Designing a minibinder against an ImmA/IrrE family metallo-endopeptidase

Target sequence: MYNSLAAVCEDMQSNGISVVECELKSNPSLCMEKGRIVGYDRRKFENEAECCTALIHEDGHFESGAFYKPFSVYQVKQQAENKAWRSAFRKRIPWCELKGEILKGFSVWEIAEHFNVTAQCIWDAYLYYRDVCGVCMQEDT

Starting binder: DEEEEKEEKEKLKEKVIEKLKDAIQMLKAAKSRDKNEEVSKLLSELKNLKRALERNDLSEDEIEEFLDEYNFTASR

Structure prediction before any mutation:
């Protein structure tokens, strides 16, 4: 398992982020730039992979520095979310490791288990690398 | 038009209040775990902001000024 939940939390805390498990009404997780704090509600995730996916995304906001305000227009929020996810992909699902798993012939679900994230997260990371970074899956020989 | 824009702003304000409720819960949990003066100060500030928003006691300029200090994101 490439990203255990405990390891993700420990890394975030080593970077000065307070990670708090708590009960939330409207959101499964959130972060605040001021105070450098992340909250998540474990009850709102079906499994560890979903929770880990949420936390690497929240960490991506801090790593990229891409935050938005409650009243930000949709385009500003979307740009910040894209930057946070791309940071999370590069840090937690690096292309060299993802490519290796794909070339081994693993399914998206087996790859998701390897990285301890959701299958959707793996798919989104692959699309990012393919469509934005221009990576190539073709074996040379 | 302006009437439709005012209704959209009121709905956005309600969404902000919902996010503030969750942020307040997060800060309460952080405070109960560790006594931290910064966390306590933030908690008080967000409670006051939420109350002011609920009462419509702030102008748009005042709301924007306060919101310059607070960035929230939520998991998708």
């Amino acid at each position: 398992m490439y990203n255990s939940l405990a390891a993700v939390c420990e890394d975030m805390q080593s970077n000065g982020i307070s990670v708090v498990e708590c009960e939330l009404k409207s959101n499964p997780s959130l972060c605040m730039e001021k105070g450098r704090i992340v909250g998540y509600d474990r009850r709102k995730f079906e499994n560890e992979a979903e929770c880990c996916t949420a936390l690497i995304h929240e960490d991506g906001h801090f790593e990229s520095g891409a935050f938005y305000k409650p009243f930000s227009v949709y385009q500003v929020k979307q740009q910040a979310e894209n930057k946070a996810w791309r940071s999370a992909f590069r840090k937690r699902i690096p292309w060299c490791e993802l490519k290796g798993e794909i070339l081994k012939g693993f399914s998206v679900w087996e790859i998701a288990e390897h990285f301890n994230v959701t299958a959707q997260c793996i798919w989104d990371a692959y699309l990012y690398y393919r469509d934005v970074c221009g990576v190539c899956m073709q074996e040379d020989t | 038009d302006e009437e439709e824009e005012k209704e959209e702003k009121e709905k956005l304000k309600e969404k902000v209040i919902e996010k503030l409720k969750d942020a307040i819960q997060m800060l309460k949990a952080a405070k109960s775990r560790d006594k931290n003066e910064e966390v306590s100060k933030l908690l008080s500030e967000l409670k006051n902001l939420k109350r002011a928003l609920e009462r419509n006691d702030l102008s748009e300029d005042e709301i924007e000024e306060f919101l310059d200090e607070y960035n929230f994101t939520a998991s998708r």

Nothing here is measured in a lab: every structure and every effect on binding is a computed prediction.

1. Does A23F/M26Y/F72M leave the binder's predicted affinity intact? Prediction: No, it drops sharply from that of the starting design. Originally, binder Met26 lies against target Leu30, Met32, Ile37, Val38 and Gly39, binder Ala23 grazes target Leu30, and binder Phe72 rests on target Met32 and Pro70. The mutant cannot be placed reliably, so its contacts are unknown. New rings may crowd this nonpolar patch, or the lost ring may be missed.

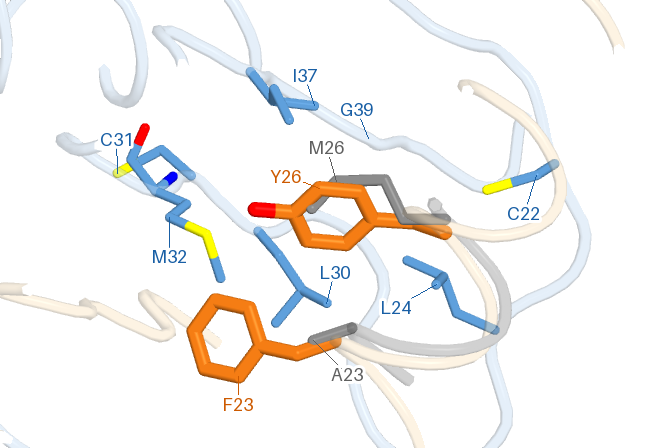
M26Y and A23F near target Leu30, Met32 and Ile37, with old side chains gray, new ones orange and target residues blue. Dashes in these pictures mark polar contacts in a single prediction; the discussion ignores those that don't recur across predictions.

2. Is the L27E/R33V mutant expected to bind more strongly? Prediction: No, it appears to bind more weakly. In the binder's first helix, Glu27 skims target Met32 and Ile37 as the leucine does, while Val33 loses the arginine's hydrogen bond to the backbone of target Val19. Either the missing bond or a charge beside greasy side chains could be responsible.

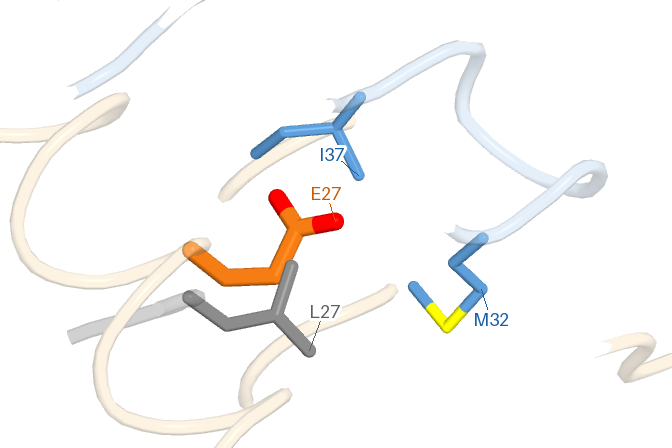
L27E beside target Met32 and Ile37.

3. Would dropping A30V/T73N from the panel mean missing a better binder? Prediction: No, it is expected to bind about the same, and the starting design stays. Binder Val30 reaches target Val20, which alanine only brushes. In the binder's tail, Asn73 still touches target Tyr68 but loses threonine's contact with target His61 and its hydrogen bonds to target Cys31 and Glu58. The effects may cancel, or both may be small.

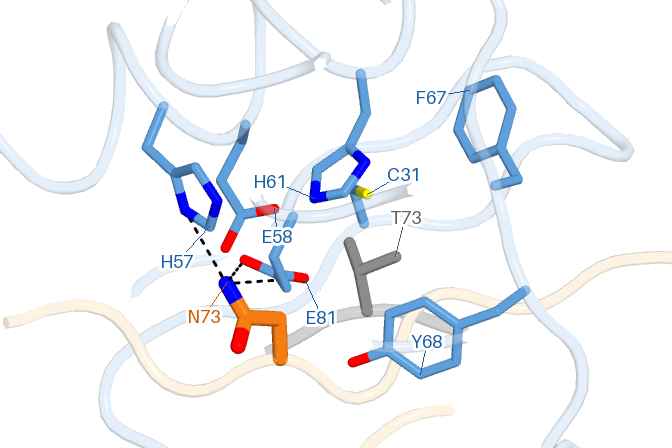
T73N among target Cys31, Glu58, His61 and Tyr68.

4. Does L27R/L46R/S75D compromise modelled binding relative to the running best? Prediction: Yes, severely. Binder Leu27 and Leu46 lie by target Met32, and binder Ser75 uses its backbone to bond with target Ser29 and Glu58. No trustworthy arrangement emerges for the mutant. Arginines plausibly suit the nonpolar surface poorly, and aspartate may repel target Glu58.

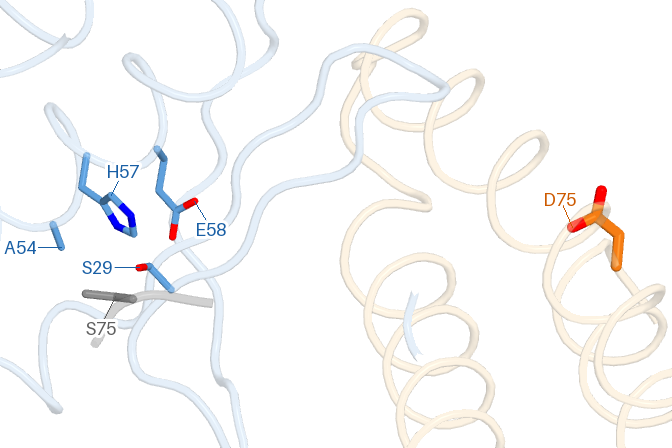
S75D near target Ser29, His57 and Glu58, with the mutant laid onto the earlier design's pose.

5. How does L27A/A30N/E69N alter the interaction with the target? Prediction: The computed interaction is diminished. Binder Asn30 gains a hydrogen bond to target Ser18 and leans on target Val20. However, binder Ala27 no longer reaches target Met32, and Asn69, in the binder's third helix, gives up glutamate's salt bridge to target Lys34. These losses may outweigh the new bond.

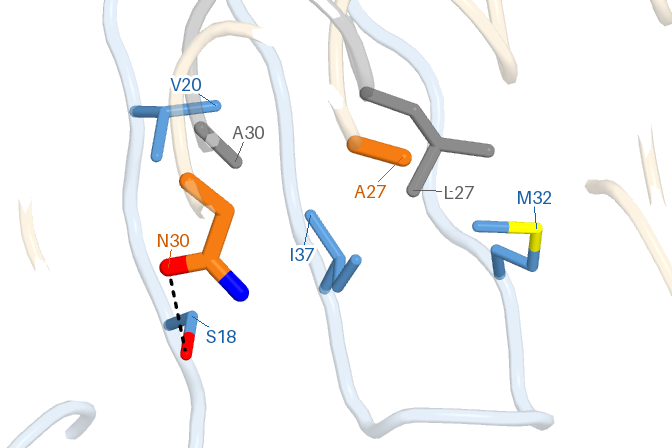
A30N and L27A with target Ser18, Val20, Met32 and Ile37.

6. In which direction does Q25E/S75Y/R76N push predicted binding? Prediction: Nowhere much, and the changes are not kept. Binder Tyr75 retains serine's backbone bonds and spreads its ring against target Pro28, Phe45, Ala54, His57 and Trp85. Binder position 25 remains at the fringe, and position 76 has no lasting partner before or after. The contacts do not explain why the extra packing brings no benefit.

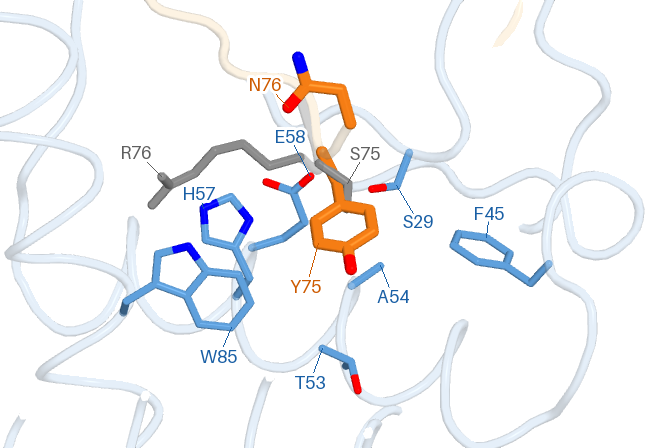
S75Y and R76N with target Phe45, Ala54, His57 and Trp85.

7. Does L27I/L42K leave the computed affinity intact? Prediction: No, affinity drops. Binder Ile27 sits more firmly on target Met32, while Lys42, in the binder's second helix, lies against target Lys34 as the leucine does. Leucine can cover the hydrocarbon stem of that lysine without bringing a second positive charge, so repulsion is a possible cause, though isoleucine's different shape may also matter.

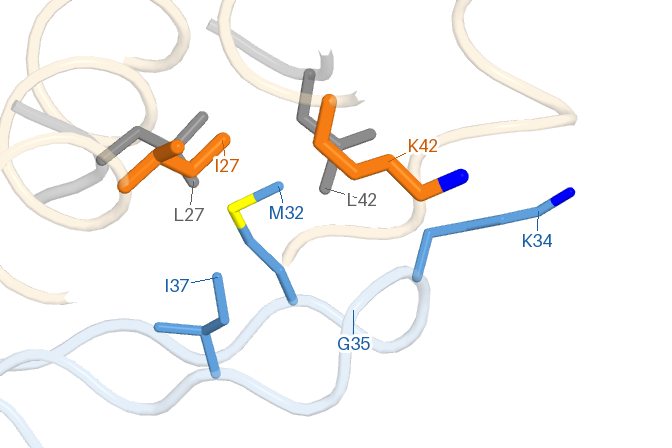
L42K and L27I near target Met32, Lys34 and Ile37.

8. Is the D22N/A74G/R76Y mutant predicted to bind more strongly? Prediction: No, it appears weaker. Binder Asp22 hydrogen-bonds to the backbone of the target loop at Lys25, Ser26 and Asn27. Asparagine still bonds to this loop, but reaches its backbone only at Lys25. Binder Gly74 loses alanine's packing against target Asn27, and binder Tyr76 finds no stable partner. A poorer loop grip or a floppier tail could explain the decline.

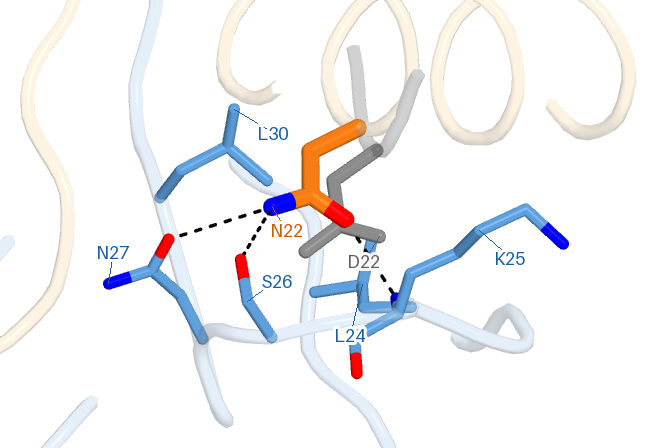
D22N beside target Leu24, Lys25, Ser26 and Asn27.

9. Would leaving out D22T/E38Y mean missing a better binder? Prediction: No, modelled binding declines steeply. Binder Glu38 only grazes target Gly35, whereas binder Asp22 holds the target's Lys25 to Asn27 loop. The mutant has no dependable bound structure. A second setback on replacing this aspartate suggests that its carboxylate matters, although neither mutant changes it alone.

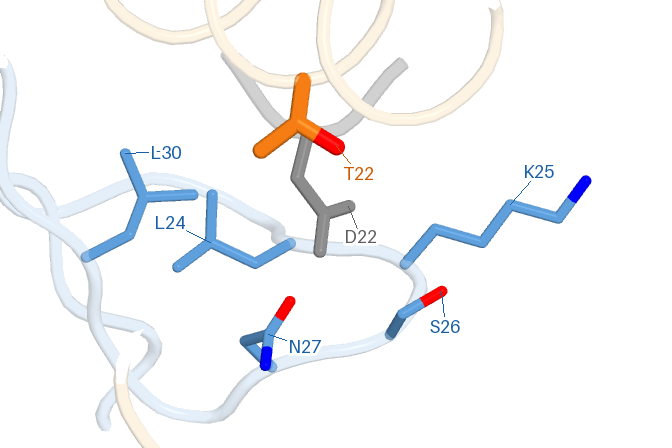
D22T with target Lys25, Ser26, Asn27 and Leu30.

10. Does A23M/Q25I compromise predicted binding relative to the running best? Prediction: No, it roughly matches it, and the starting design stays. Both original side chains make only glancing contact. Binder Met23 now reaches target Met32, and binder Ile25 settles against target Cys22, Leu24 and Lys25. More nonpolar contact along the first helix is apparently not enough by itself.

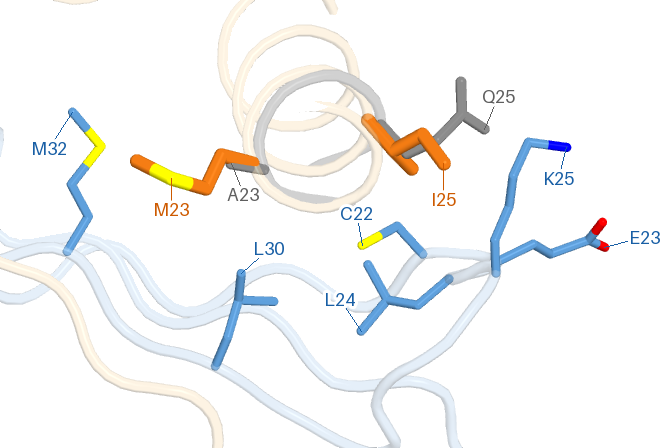
Q25I and A23M near target Cys22, Leu24, Lys25 and Met32.

11. How does L42Y/T73L alter the interaction with the target? Prediction: The computed interaction is enhanced, and this mutant becomes the running best. Binder Tyr42 keeps contact with target Lys34 and extends to target Met32. Binder Leu73 gives up threonine's hydrogen bond to target Glu58, preserves the backbone bond to target Cys31, and nestles among that cysteine and target His61, Phe67 and Tyr68. Leucine plausibly suits this aromatic pocket, but either change could supply the gain.

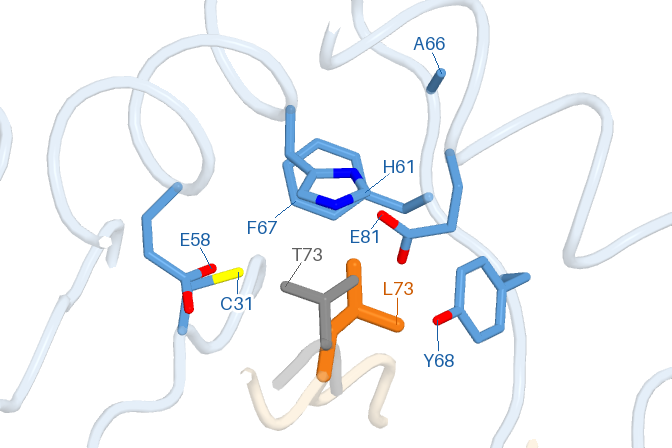
T73L among target Cys31, His61, Phe67 and Tyr68.

12. In which direction does A30M/Y70H/A74M push modelled binding? Prediction: Downward. Binder Met30 gains packing against target Ser18, Val20 and Ile37, but binder His70 keeps only target Lys34, where tyrosine also covers target Met32. Binder position 74 shifts from target Asn27 to target Phe67 and Tyr68, and binder Asp22 loses its bonds to that asparagine. The longer side chain at 74 may displace the tail.

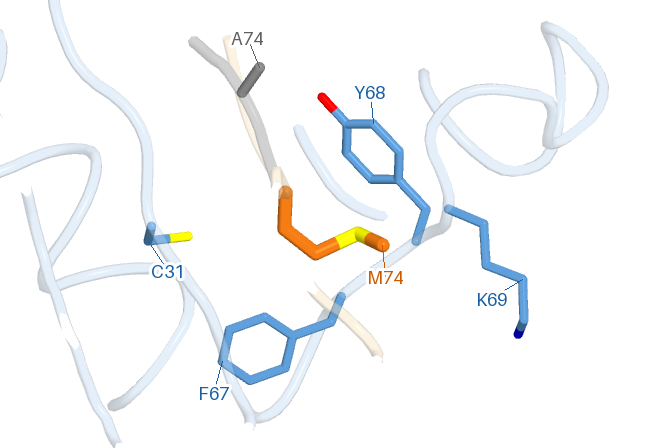
A74M near target Phe67 and Tyr68, with the old binder laid onto the new pose.

13. Does L67E/Y70F leave the predicted affinity intact? Prediction: Yes, it is about the same, and the running best stands. Binder Glu67 keeps leucine's contact with target Phe71, bonds to its backbone, and also touches target Lys69 and Pro70. Binder Phe70 holds target Met32 but leaves target Lys34. The tail loses backbone bonds to target Cys31 and Glu33, perhaps offsetting the gains.

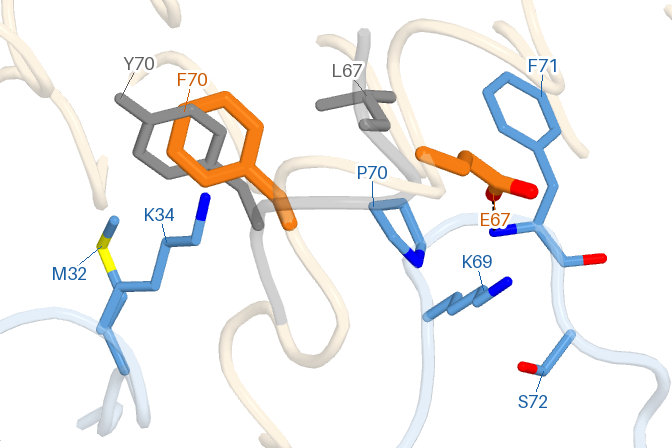
L67E and Y70F with target Met32, Lys34, Lys69, Pro70 and Phe71.

14. Is the V16Q/Q25L/Y70F mutant expected to bind more strongly? Prediction: Yes, it appears stronger and becomes the running best. Binder position 16 moves from target Phe71 to target Pro70, and binder Leu25 rests on target Leu24, which glutamine only skims. Binder Phe70 covers target Met32 and Lys34, so the tyrosine hydroxyl seems dispensable. Binder Lys9, Lys19 and Leu27 also gain contact with target Phe71, Leu30 and Ile37, respectively. The first helix may be better seated, though no single change can take the credit.

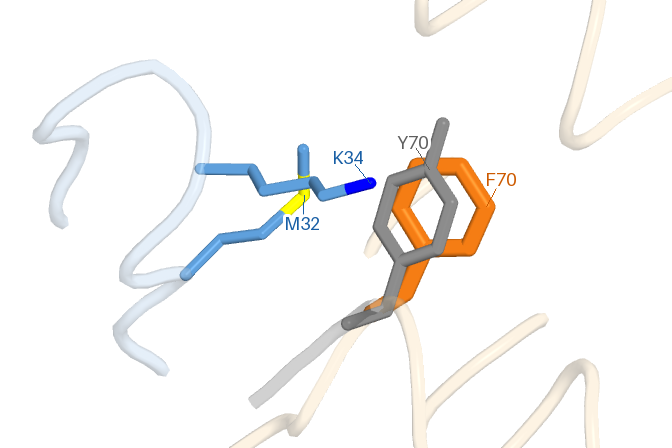
Y70F beside target Met32 and Lys34.

15. Does E18K/E69P/L73N compromise computed binding relative to the running best? Prediction: Yes, it does. Binder Lys18 touches target Ser26 without glutamate's hydrogen bond, and binder Pro69 forfeits the salt bridge to target Lys34 and may strain its helix. Binder Asn73 bonds to target Tyr68 but loses leucine's contact with target Phe67. Each change removes something, so any could contribute.

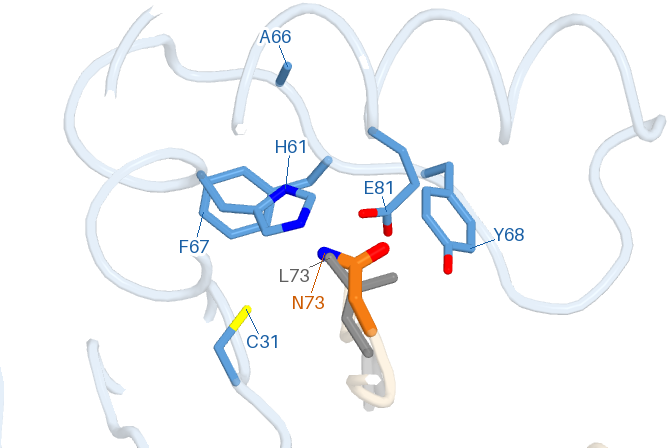
L73N among target Cys31, His61, Phe67 and Tyr68.

16. Would dropping L46W/S75T mean missing a better binder? Prediction: No, expected binding falls a long way. Binder Leu46 lightly touches target Met32, whereas tryptophan makes no consistent contact. Binder Ser75 sits on target Ala54, but threonine ends up brushing target Tyr68 and Pro70 instead, suggesting a displaced tail. The bulky tryptophan might also disturb how the binder's helices fit together.

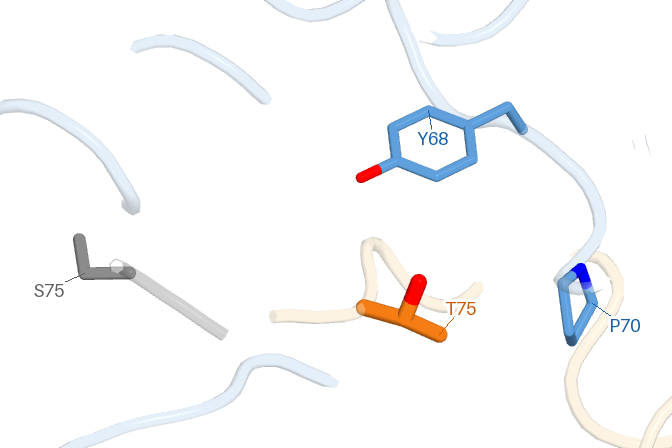
S75T near target Tyr68 and Pro70, with the old binder laid onto the new pose.

17. How does K19S/L27I/S75N alter the interaction with the target? Prediction: The modelled interaction is diminished. Binder Ser19 and Asn75 both hydrogen-bond to target Asn27, replacing packing against target Leu30 and Ala54, respectively. Binder Ile27 keeps target Met32 but loses target Ile37. Polar bonds must compete with water and may not repay the lost nonpolar contact.

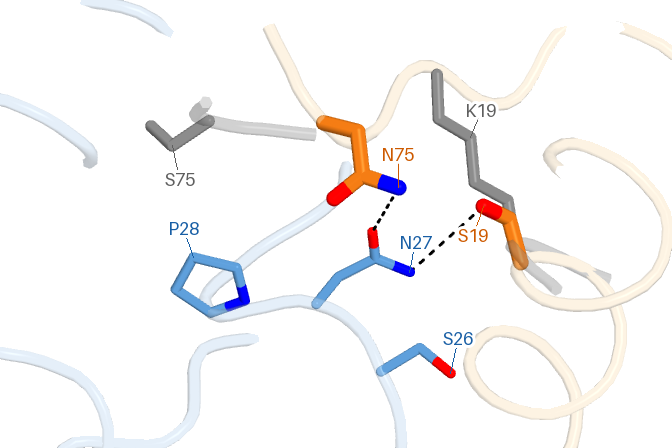
S75N and K19S near target Ser26, Asn27 and Pro28, with the old binder laid onto the new pose.

18. In which direction does E64S/L67F/L73V push predicted binding? Prediction: Sharply downward. Binder Ser64 loses glutamate's contact with target Phe71, although binder Phe67 spreads over target Lys69, Pro70 and Phe71. Binder Val73 still meets target Phe67 and Tyr68 but loses target His61 and Cys31, including the backbone bond. Valine may be too short to fill the pocket while the tail stays paired.

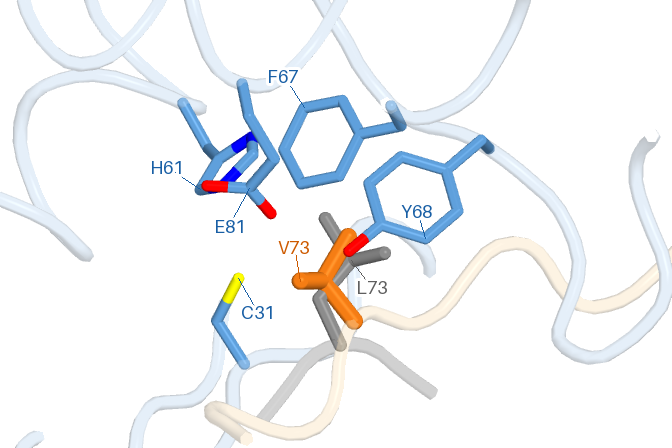
L73V with target Cys31, His61, Phe67 and Tyr68.

19. Does A30V/L73N leave the computed affinity intact? Prediction: No, affinity drops. Binder Val30 gains target Val20, while binder Asn73 keeps the backbone bond to target Cys31 but loses target Phe67. The same pair of residues is neutral in mutant 3, where asparagine replaces threonine. Although the backgrounds differ, this suggests that leucine offers something neither polar residue does.

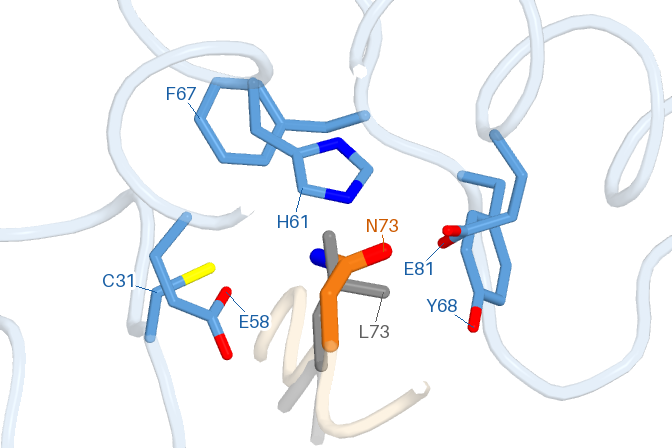
L73N near target Cys31, Glu58, His61, Phe67 and Tyr68.

The overall best is mutant 14, which carries V16Q/Q25L/L42Y/Y70F/T73L and is predicted to bind far better than the starting design, with a confidently modelled interface.

Final binder: DEEEEKEEKEKLKEKQIEKLKDAILMLKAAKSRDKNEEVSKYLSELKNLKRALERNDLSEDEIEEFLDEFNFLASR

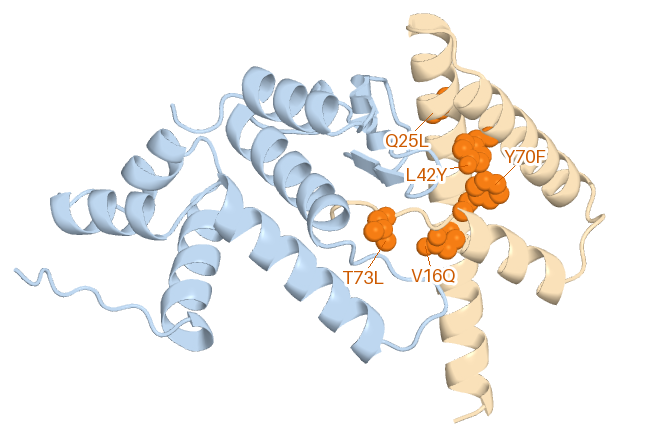
The whole final complex, with the target pale blue, the binder pale orange and side chains that differ from the start as orange spheres.

What does this target want from a binder? Since every mutant combines changes, preferences at single positions are inferences. The predictions favor nonpolar cover for target Leu30, Met32 and Ile37, supplied by binder Met26, Leu27, Tyr42, Phe70 and Phe72. They also favor leucine at binder position 73, its backbone paired with target Cys31 and its side chain against target His61, Phe67 and Tyr68. Around these, they favor binder Asp22 to grip the target's Lys25 to Asn27 loop and binder Glu69 to pair with target Lys34, while the first and third helices enclose target Phe71. Binder position 25 tolerates both polar and nonpolar side chains.

The predictions argue against replacing binder Asp22 or Leu27, even with close relatives, and against lysine at binder position 42, arginine or tryptophan at 46, asparagine or valine in place of Leu73, and glycine or methionine at 74. Binder position 75 accepts serine or tyrosine, whereas mutants with aspartate, threonine or asparagine there fare worse. Added contacts alone are no guarantee of stronger predicted binding.